Interviewer: A lone tryptophan marks the site on our target, a bacterial HicA family toxin.

The target sequence is: MKLPRDVSGRDLVKALCRDWGYRQVHQVGSHIILQTDTPQSHRISIPDHSRLRLGTFSAILRAVAQAKRVSKDDLLRSL

The starting nanobody is: QLQLVESGGGLVQAGGSLRLSCTASGRVLQMGWFRQGPGKEREFVASILWSSDRTYYADSVKGRFTISRDNAKNTLYLQMNSLKSEDTAVYYCAKARGYLDEASVRPEENYVVWGKGTRVTVSS

Here is the predicted structure of the unmutated complex.
Amino acid sequence: MKLPRDVSGRDLVKALCRDWGYRQVHQVGSHIILQTDTPQSHRISIPDHSRLRLGTFSAILRAVAQAKRVSKDDLLRSL
Amino acid sequence: QLQLVESGGGLVQAGGSLRLSCTASGRVLQMGWFRQGPGKEREFVASILWSSDRTYYADSVKGRFTISRDNAKNTLYLQMNSLKSEDTAVYYCAKARGYLDEASVRPEENYVVWGKGTRVTVSS
Repeated sequence: MKLPRDVSGRDLVKALCRDWGYRQVHQVGSHIILQTDTPQSHRISIPDHSRLRLGTFSAILRAVAQAKRVSKDDLLRSL
Repeated sequence: QLQLVESGGGLVQAGGSLRLSCTASGRVLQMGWFRQGPGKEREFVASILWSSDRTYYADSVKGRFTISRDNAKNTLYLQMNSLKSEDTAVYYCAKARGYLDEASVRPEENYVVWGKGTRVTVSS
């Protein structure tokens, strides 16, 4: 699977909140903190950068995919 | 502005088969089929998470109906086999507001865009 290289932190936050049951609960510096309660409680930090580094983006997708018990492919449909 | 257009409904004899289609005009993530029989409330039939092929079915249709999709055509399908008179209904294609887990996939209030429906009549 090829990851897009130009995803911003804000685009990712918007997609996770719109489609994946996350809400913003804090912002710590340049990091936006999202929380979901389903299927279990999960909290994740998203850098508010205009271009997420690929490693950071991949790690976030992996964490969300695991927490929501879905594939990265499902997540990419939201972006 | 997302639009859902169902097709494939019709009259079929009990024991027969029919395939419904629903073409979406835009991006979808979680899609479902609902139906409303004469004098009944609209009820859940099946749902699919688009990319992973994760599917859910009402108990009344398990083993007889198959939900699927075609990414290239942006089209949702419902293959209905071994049809019974109690399957007579208007069938609706619906888009969920977002990802729905097993606890959230069946209530119709979690679906926000609806097609106009296609009628299926099963005669004995």

How do they meet?

Designer: Every structure and every effect on binding here is computed, not measured. Numbering runs sequentially along each chain, without an antibody scheme. Binder L29 and Y99 rest against the target's tryptophan, W20, while binder residues 49 to 52 face target D74 and its neighbours. This design is the incumbent until a variant beats it.

Interviewer: Binder S51 touches target D73 and, like S52, hydrogen-bonds to D74. Would you expect S51→D with S52→R to loosen the hold?

Designer: Yes, the predicted hold loosens. No reliable pose emerges, but small serines may fit beside D74 better than charged replacements.

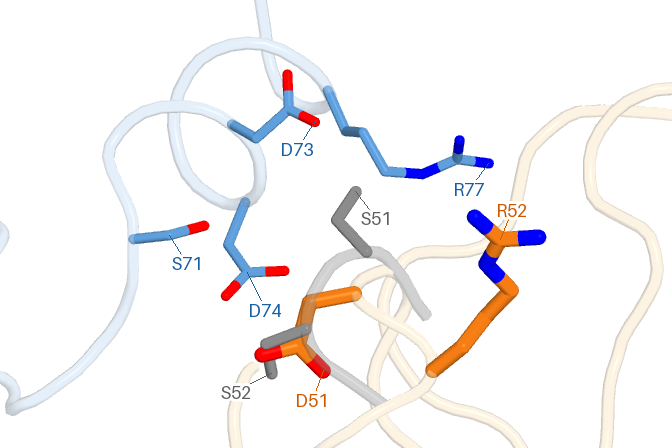
S51→D and S52→R overlaid on the earlier pose, with old side chains gray, new ones orange, and target D73, D74 and R77 blue. In every panel, a dashed line is a polar contact in that particular model; a bond that most other predictions lack is treated as absent in the text.

Interviewer: Binder V28 has a backbone hydrogen bond with target R77, which W50 lies against. Does V28→D with W50→D gain or lose affinity?

Designer: It loses predicted affinity. Its placement is uncertain; acids apparently cannot replace a ring's packing against arginine.

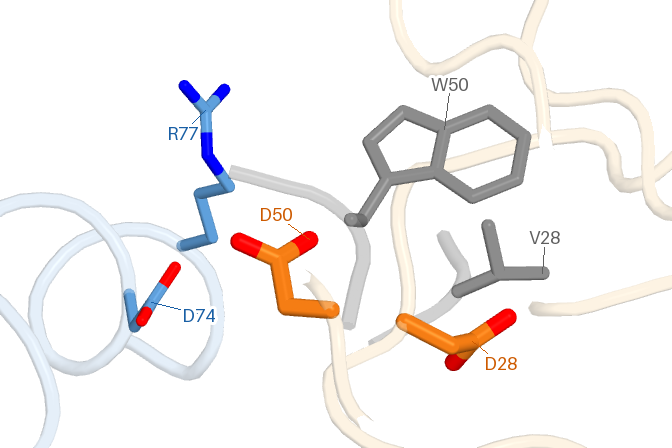
V28→D and W50→D beside target D74 and R77.

Interviewer: Binder R27 grazes target R77, while Y99 covers W20 and V70 and hydrogen-bonds to the D19 and K68 backbones. Could R27→W with Y99→L cost some grip?

Designer: Yes, the modelled grip loosens, with no dependable pose. Losing tyrosine's ring and hydroxyl is a plausible cause, though the tryptophan may contribute.

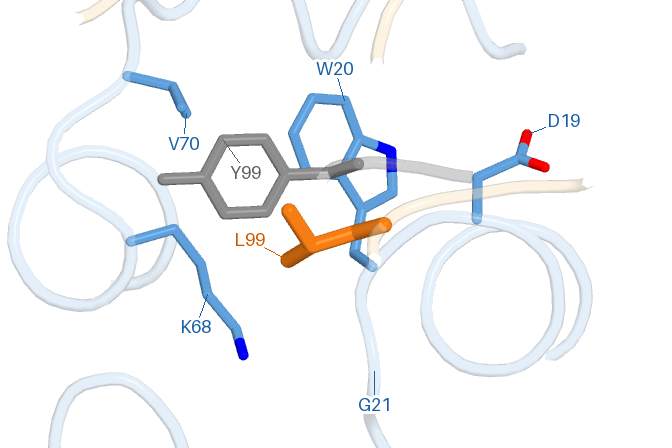
Y99→L beside target D19, W20, K68 and V70.

Interviewer: Binder W50 leans on target R77, and S52 hydrogen-bonds to D74. Does W50→D with S52→N bind less well than the incumbent?

Designer: Yes, less well in the prediction. The geometry is unresolved, but aspartate might be repelled by target D74.

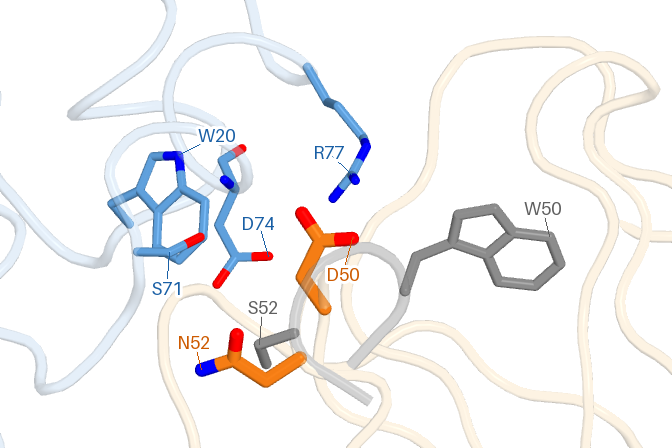
W50→D and S52→N near target D74 and R77.

Interviewer: Binder L29 meets target W20, and W50 meets R77. Compare L29→V plus W50→Y with the incumbent: which binds more tightly?

Designer: The incumbent, by prediction. The variant cannot be placed reliably; its smaller side chains may cover too little surface.

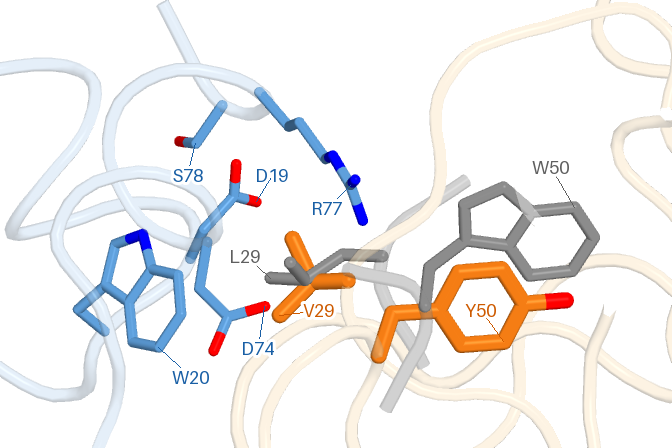
L29→V and W50→Y near target W20 and R77.

Interviewer: Binder R27 skims target R77, and S51 sits against D73 and D74. In the model, does R27→T with S51→K tighten or loosen the complex?

Designer: It loosens the modelled complex, leaving the contacts uncertain. Lysine complements those acids in charge but may be too long.

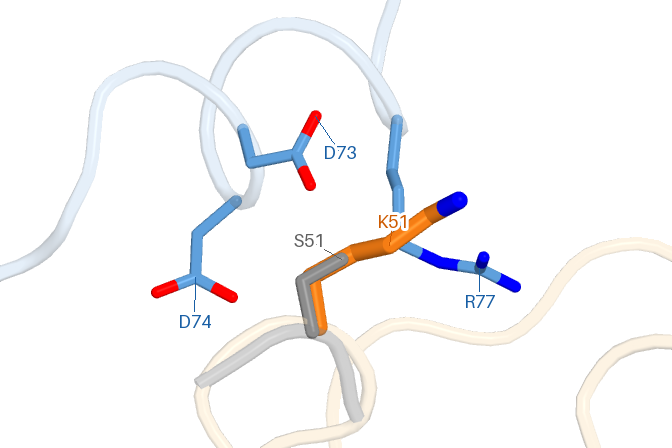
S51→K overlaid on the earlier pose, near target D73 and D74.

Interviewer: Binder R54 hydrogen-bonds to target R69's backbone, and R27 brushes R77. Would you expect R27→E with R54→F to loosen the hold?

Designer: Yes, it is predicted to loosen. No pose is trustworthy, but phenylalanine's side chain cannot donate that hydrogen bond, which may matter.

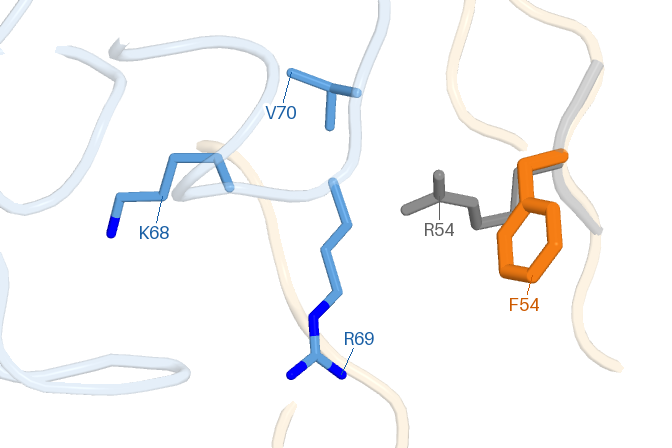
R54→F overlaid on the earlier pose, near target R69 and V70.

Interviewer: Binder L29 contacts target W20, and L49 contacts V70 and D74. Tell me whether L29→R with L49→N gains or loses affinity.

Designer: It loses a great deal of predicted affinity and has no clear pose. Polar replacements probably suit the greasy W20 and V70 surface poorly.

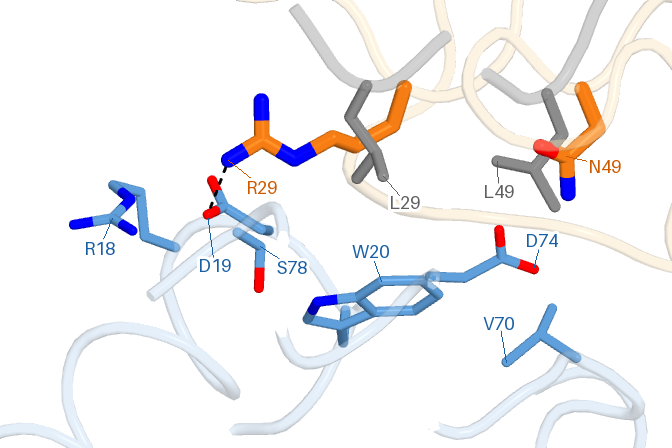
L29→R and L49→N near target W20, V70 and D74.

Interviewer: Could V28→W with L29→R cost grip, given the old residues' respective contacts with target R77 and W20?

Designer: Yes, the computed grip loosens sharply. The arrangement is uncertain, but both trials with L29→R fare very badly, suggesting that charge is unwelcome there.

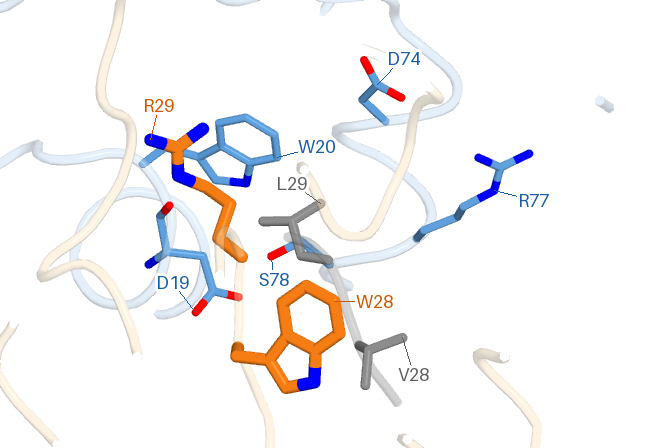
V28→W and L29→R near target W20 and R77.

Interviewer: Binder L29 rests on target W20, while G98 hardly reaches D19. Does L29→F with G98→F bind less well than the incumbent?

Designer: No, it is predicted to bind far better, and becomes the incumbent. F29 spans target D19, W20 and S78, while F98 meets D19 and G21. The pose shifts: binder R27 reaches target R18 and R54 forms a salt bridge with D74, while V28 and W50 release R77 and L49 leaves V70. The added rings probably fill the space around D19 and W20 better.

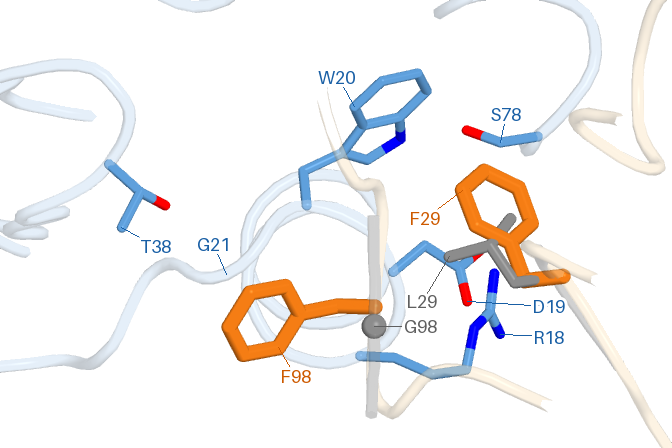
L29→F and G98→F near target D19, W20, G21 and S78, with the old binder overlaid on the new pose.

Interviewer: Binder R97 grazes target R18, and F98 covers D19 and G21. Which binds more tightly, R97→K with F98→S or the incumbent?

Designer: Neither; they look equivalent in the model, so the incumbent stays. K97 still grazes R18, S98 touches D19, and binder Y99 regains its hydrogen bond to target K68. The ring at 98 seems dispensable, which points indirectly to F29.

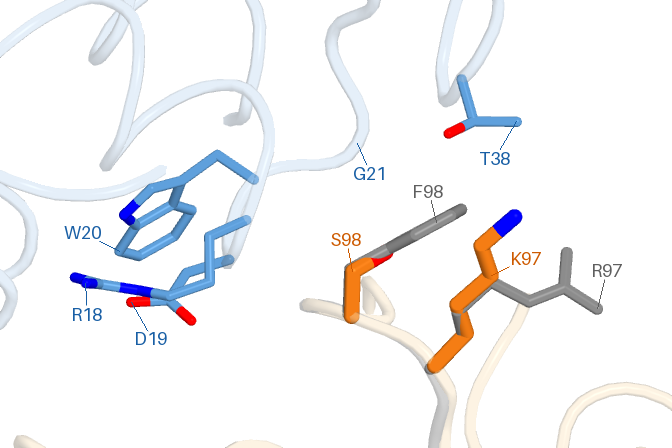
R97→K and F98→S near target R18, D19 and G21.

Interviewer: Binder E102 and S104 have no lasting contact with the target. Does E102→A with S104→R tighten or loosen the modelled complex?

Designer: It tightens the modelled complex greatly, and both substitutions carry forward. A102 still has no steady partner, R104 lies against target T38, and Y99 hydrogen-bonds to K68's backbone. That bond also appears in the previous trial without a gain, so the new packing or the removed acid may matter more.

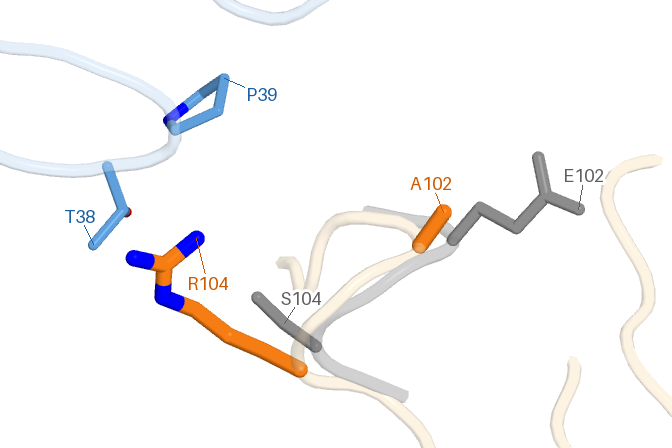
E102→A and S104→R near target T38 and P39.

Interviewer: Binder R27 now touches the like-charged target R18 and forms a salt bridge with D19; S52 touches D74. Would you expect R27→E with S52→K to loosen the hold?

Designer: Yes, the predicted hold loosens greatly, with no reliable pose. Glutamate might suit R18 but would probably repel D19, and lysine may crowd D74.

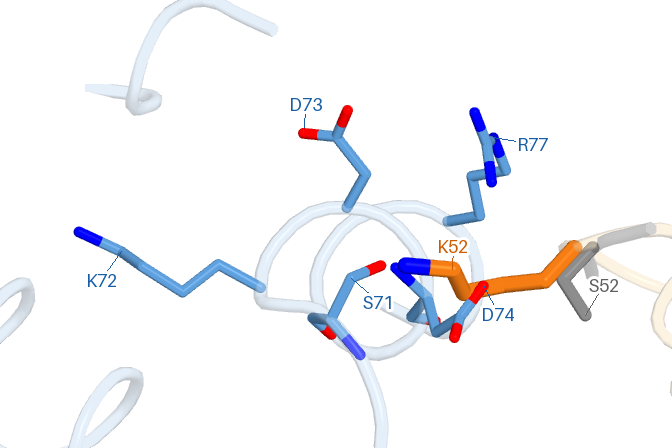
S52→K overlaid on the earlier pose, near target S71, D73 and D74.

Interviewer: Binder F29 covers target D19, W20 and S78, while S51 touches R77 and shares a backbone hydrogen bond with it. Does F29→L with S51→F gain or lose affinity?

Designer: It loses predicted affinity. F51 keeps the R77 contacts, but L29 retains only D19, so the reduced coverage at 29 is the likelier cause.

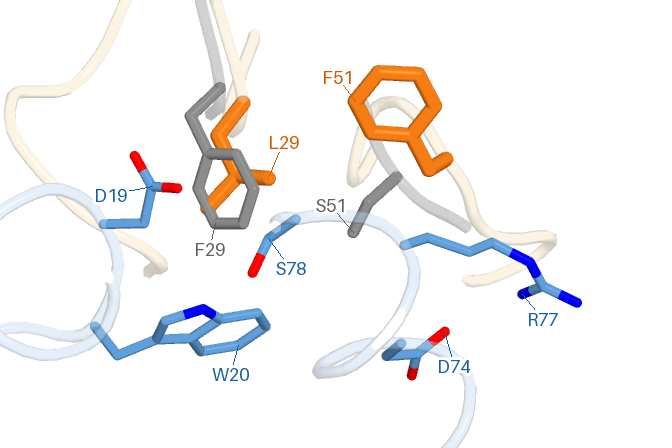
F29→L and S51→F near target D19, W20, R77 and S78.

Interviewer: With binder F29 on that same patch and R104 on target T38, could F29→L with R104→N cost grip?

Designer: Yes, the computed grip is far weaker. L29 touches target D19 and W20 but misses S78, and N104 finds no steady partner. The losses at these separate patches may add up.

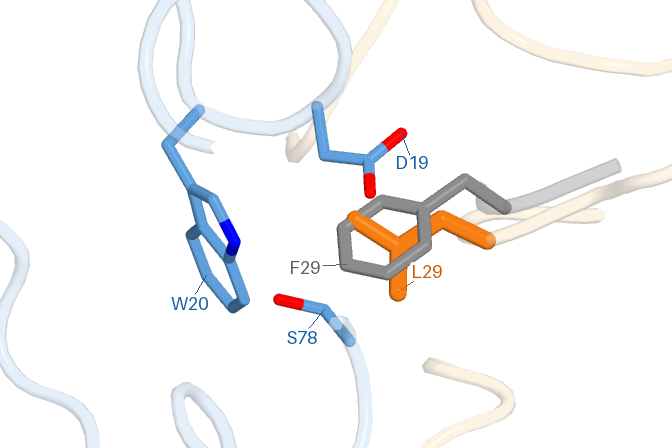
F29→L beside target D19, W20 and S78.

Interviewer: Take binder F29, over target W20, and S51, against R77. Does F29→H with S51→Y bind less well than the incumbent?

Designer: Yes, far less well by prediction. Y51 keeps the R77 contacts and adds target S78, yet H29 merely brushes D19. A smaller, more polar ring seems a poor substitute for phenylalanine.

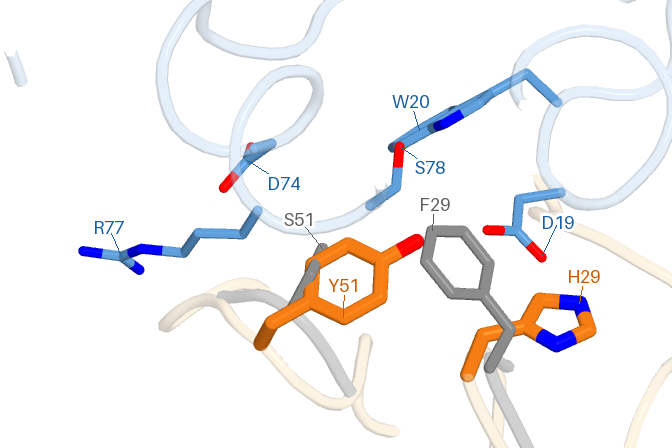
F29→H and S51→Y near target D19, W20, R77 and S78.

Interviewer: Binder F29 spans target D19, W20 and S78, and R97 skims R18. Compare F29→M plus R97→W with the incumbent: which binds more tightly?

Designer: The incumbent, by a wide predicted margin. M29 keeps only D19, and W97 scarcely reaches R18. Flexible methionine probably cannot reproduce a flat ring's coverage, though tryptophan's bulk could also hurt.

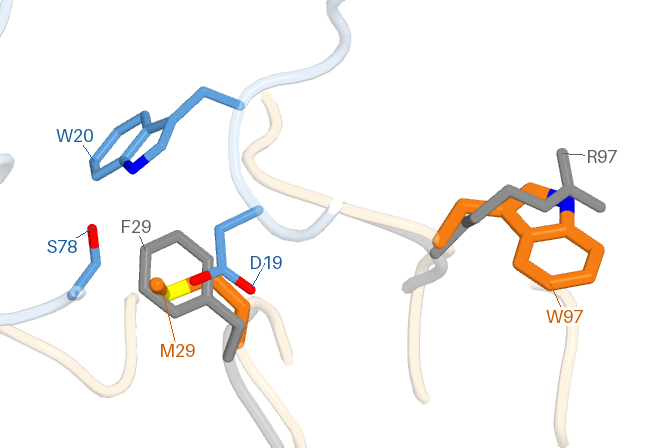
F29→M and R97→W, with target D19, W20 and S78.

Interviewer: Binder R54 touches target V70 and pairs with D74's charge, while R104 meets T38. Does R54→K with R104→Y tighten or loosen the complex?

Designer: It loosens the modelled complex. K54 only grazes target R69, V70 and D74. Y104 touches T38 and P39, but binder Y99 loses K68 and D101 loses P39. Positive charge alone seems insufficient at 54, and tyrosine may disturb its own loop.

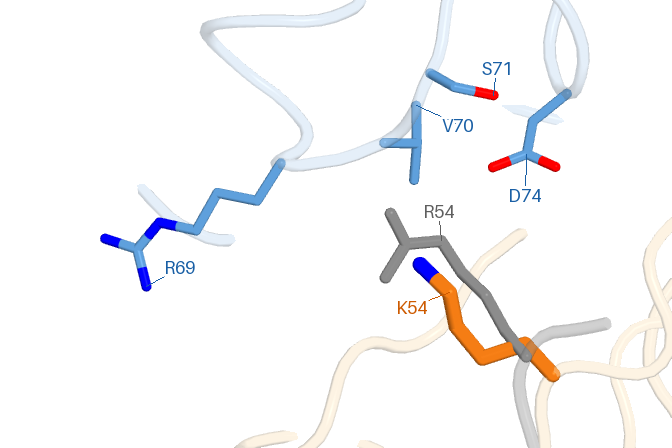
R54→K near target R69, V70 and D74.

Interviewer: Binder S51 holds target R77, and D101 rests on P39. Would you expect S51→Y with D101→E to loosen the hold?

Designer: Yes, the predicted hold loosens sharply. In a different pose, Y51 makes a backbone hydrogen bond with target R69, and E101 just brushes G21 and R23. The larger side chains may disrupt the fit, though Y51 keeps R77 in an earlier trial.

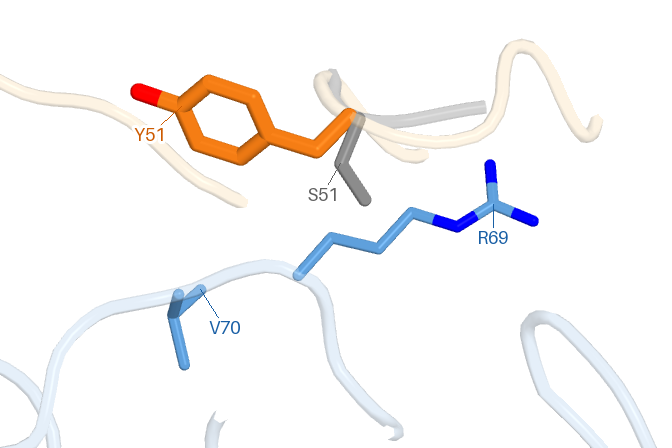
S51→Y near target R69 and V70, with the old binder overlaid on the new pose.

Interviewer: Which design comes out best overall?

Designer: The one carrying L29→F, G98→F, E102→A and S104→R. It is predicted to bind far better than the start, with a confidently modelled interface.

Its sequence is: QLQLVESGGGLVQAGGSLRLSCTASGRVFQMGWFRQGPGKEREFVASILWSSDRTYYADSVKGRFTISRDNAKNTLYLQMNSLKSEDTAVYYCAKARFYLDAARVRPEENYVVWGKGTRVTVSS

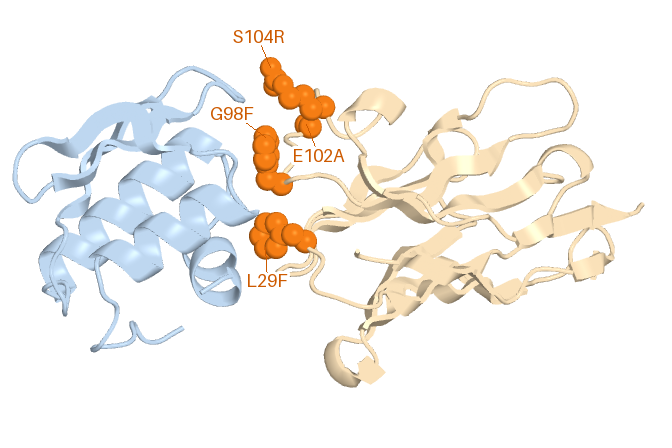
The final complex, with the target pale blue, the binder pale orange and the changed side chains as orange spheres.

Interviewer: What does this target want from a binder?

Designer: The predictions favor a hydrophobic centre around target W20: phenylalanine at binder position 29, leucine at 49, and tyrosine at 99, which also hydrogen-bonds to the target's backbone. Around it, they favor arginines at 27 and 54 for salt bridges with target D19 and D74, and at 104 to reach T38, alongside binder A102 and with D101 against target P39. Small serines suit 51 and 52, while 98 appears tolerant.

They disfavor charged, smaller or more flexible residues at 29, acids at 27 or 50, and bulk at 51 or 52. Adding a charge just because the target offers its opposite nearby is unreliable. Since every substitution comes paired with another, each preference for a single position remains an inference.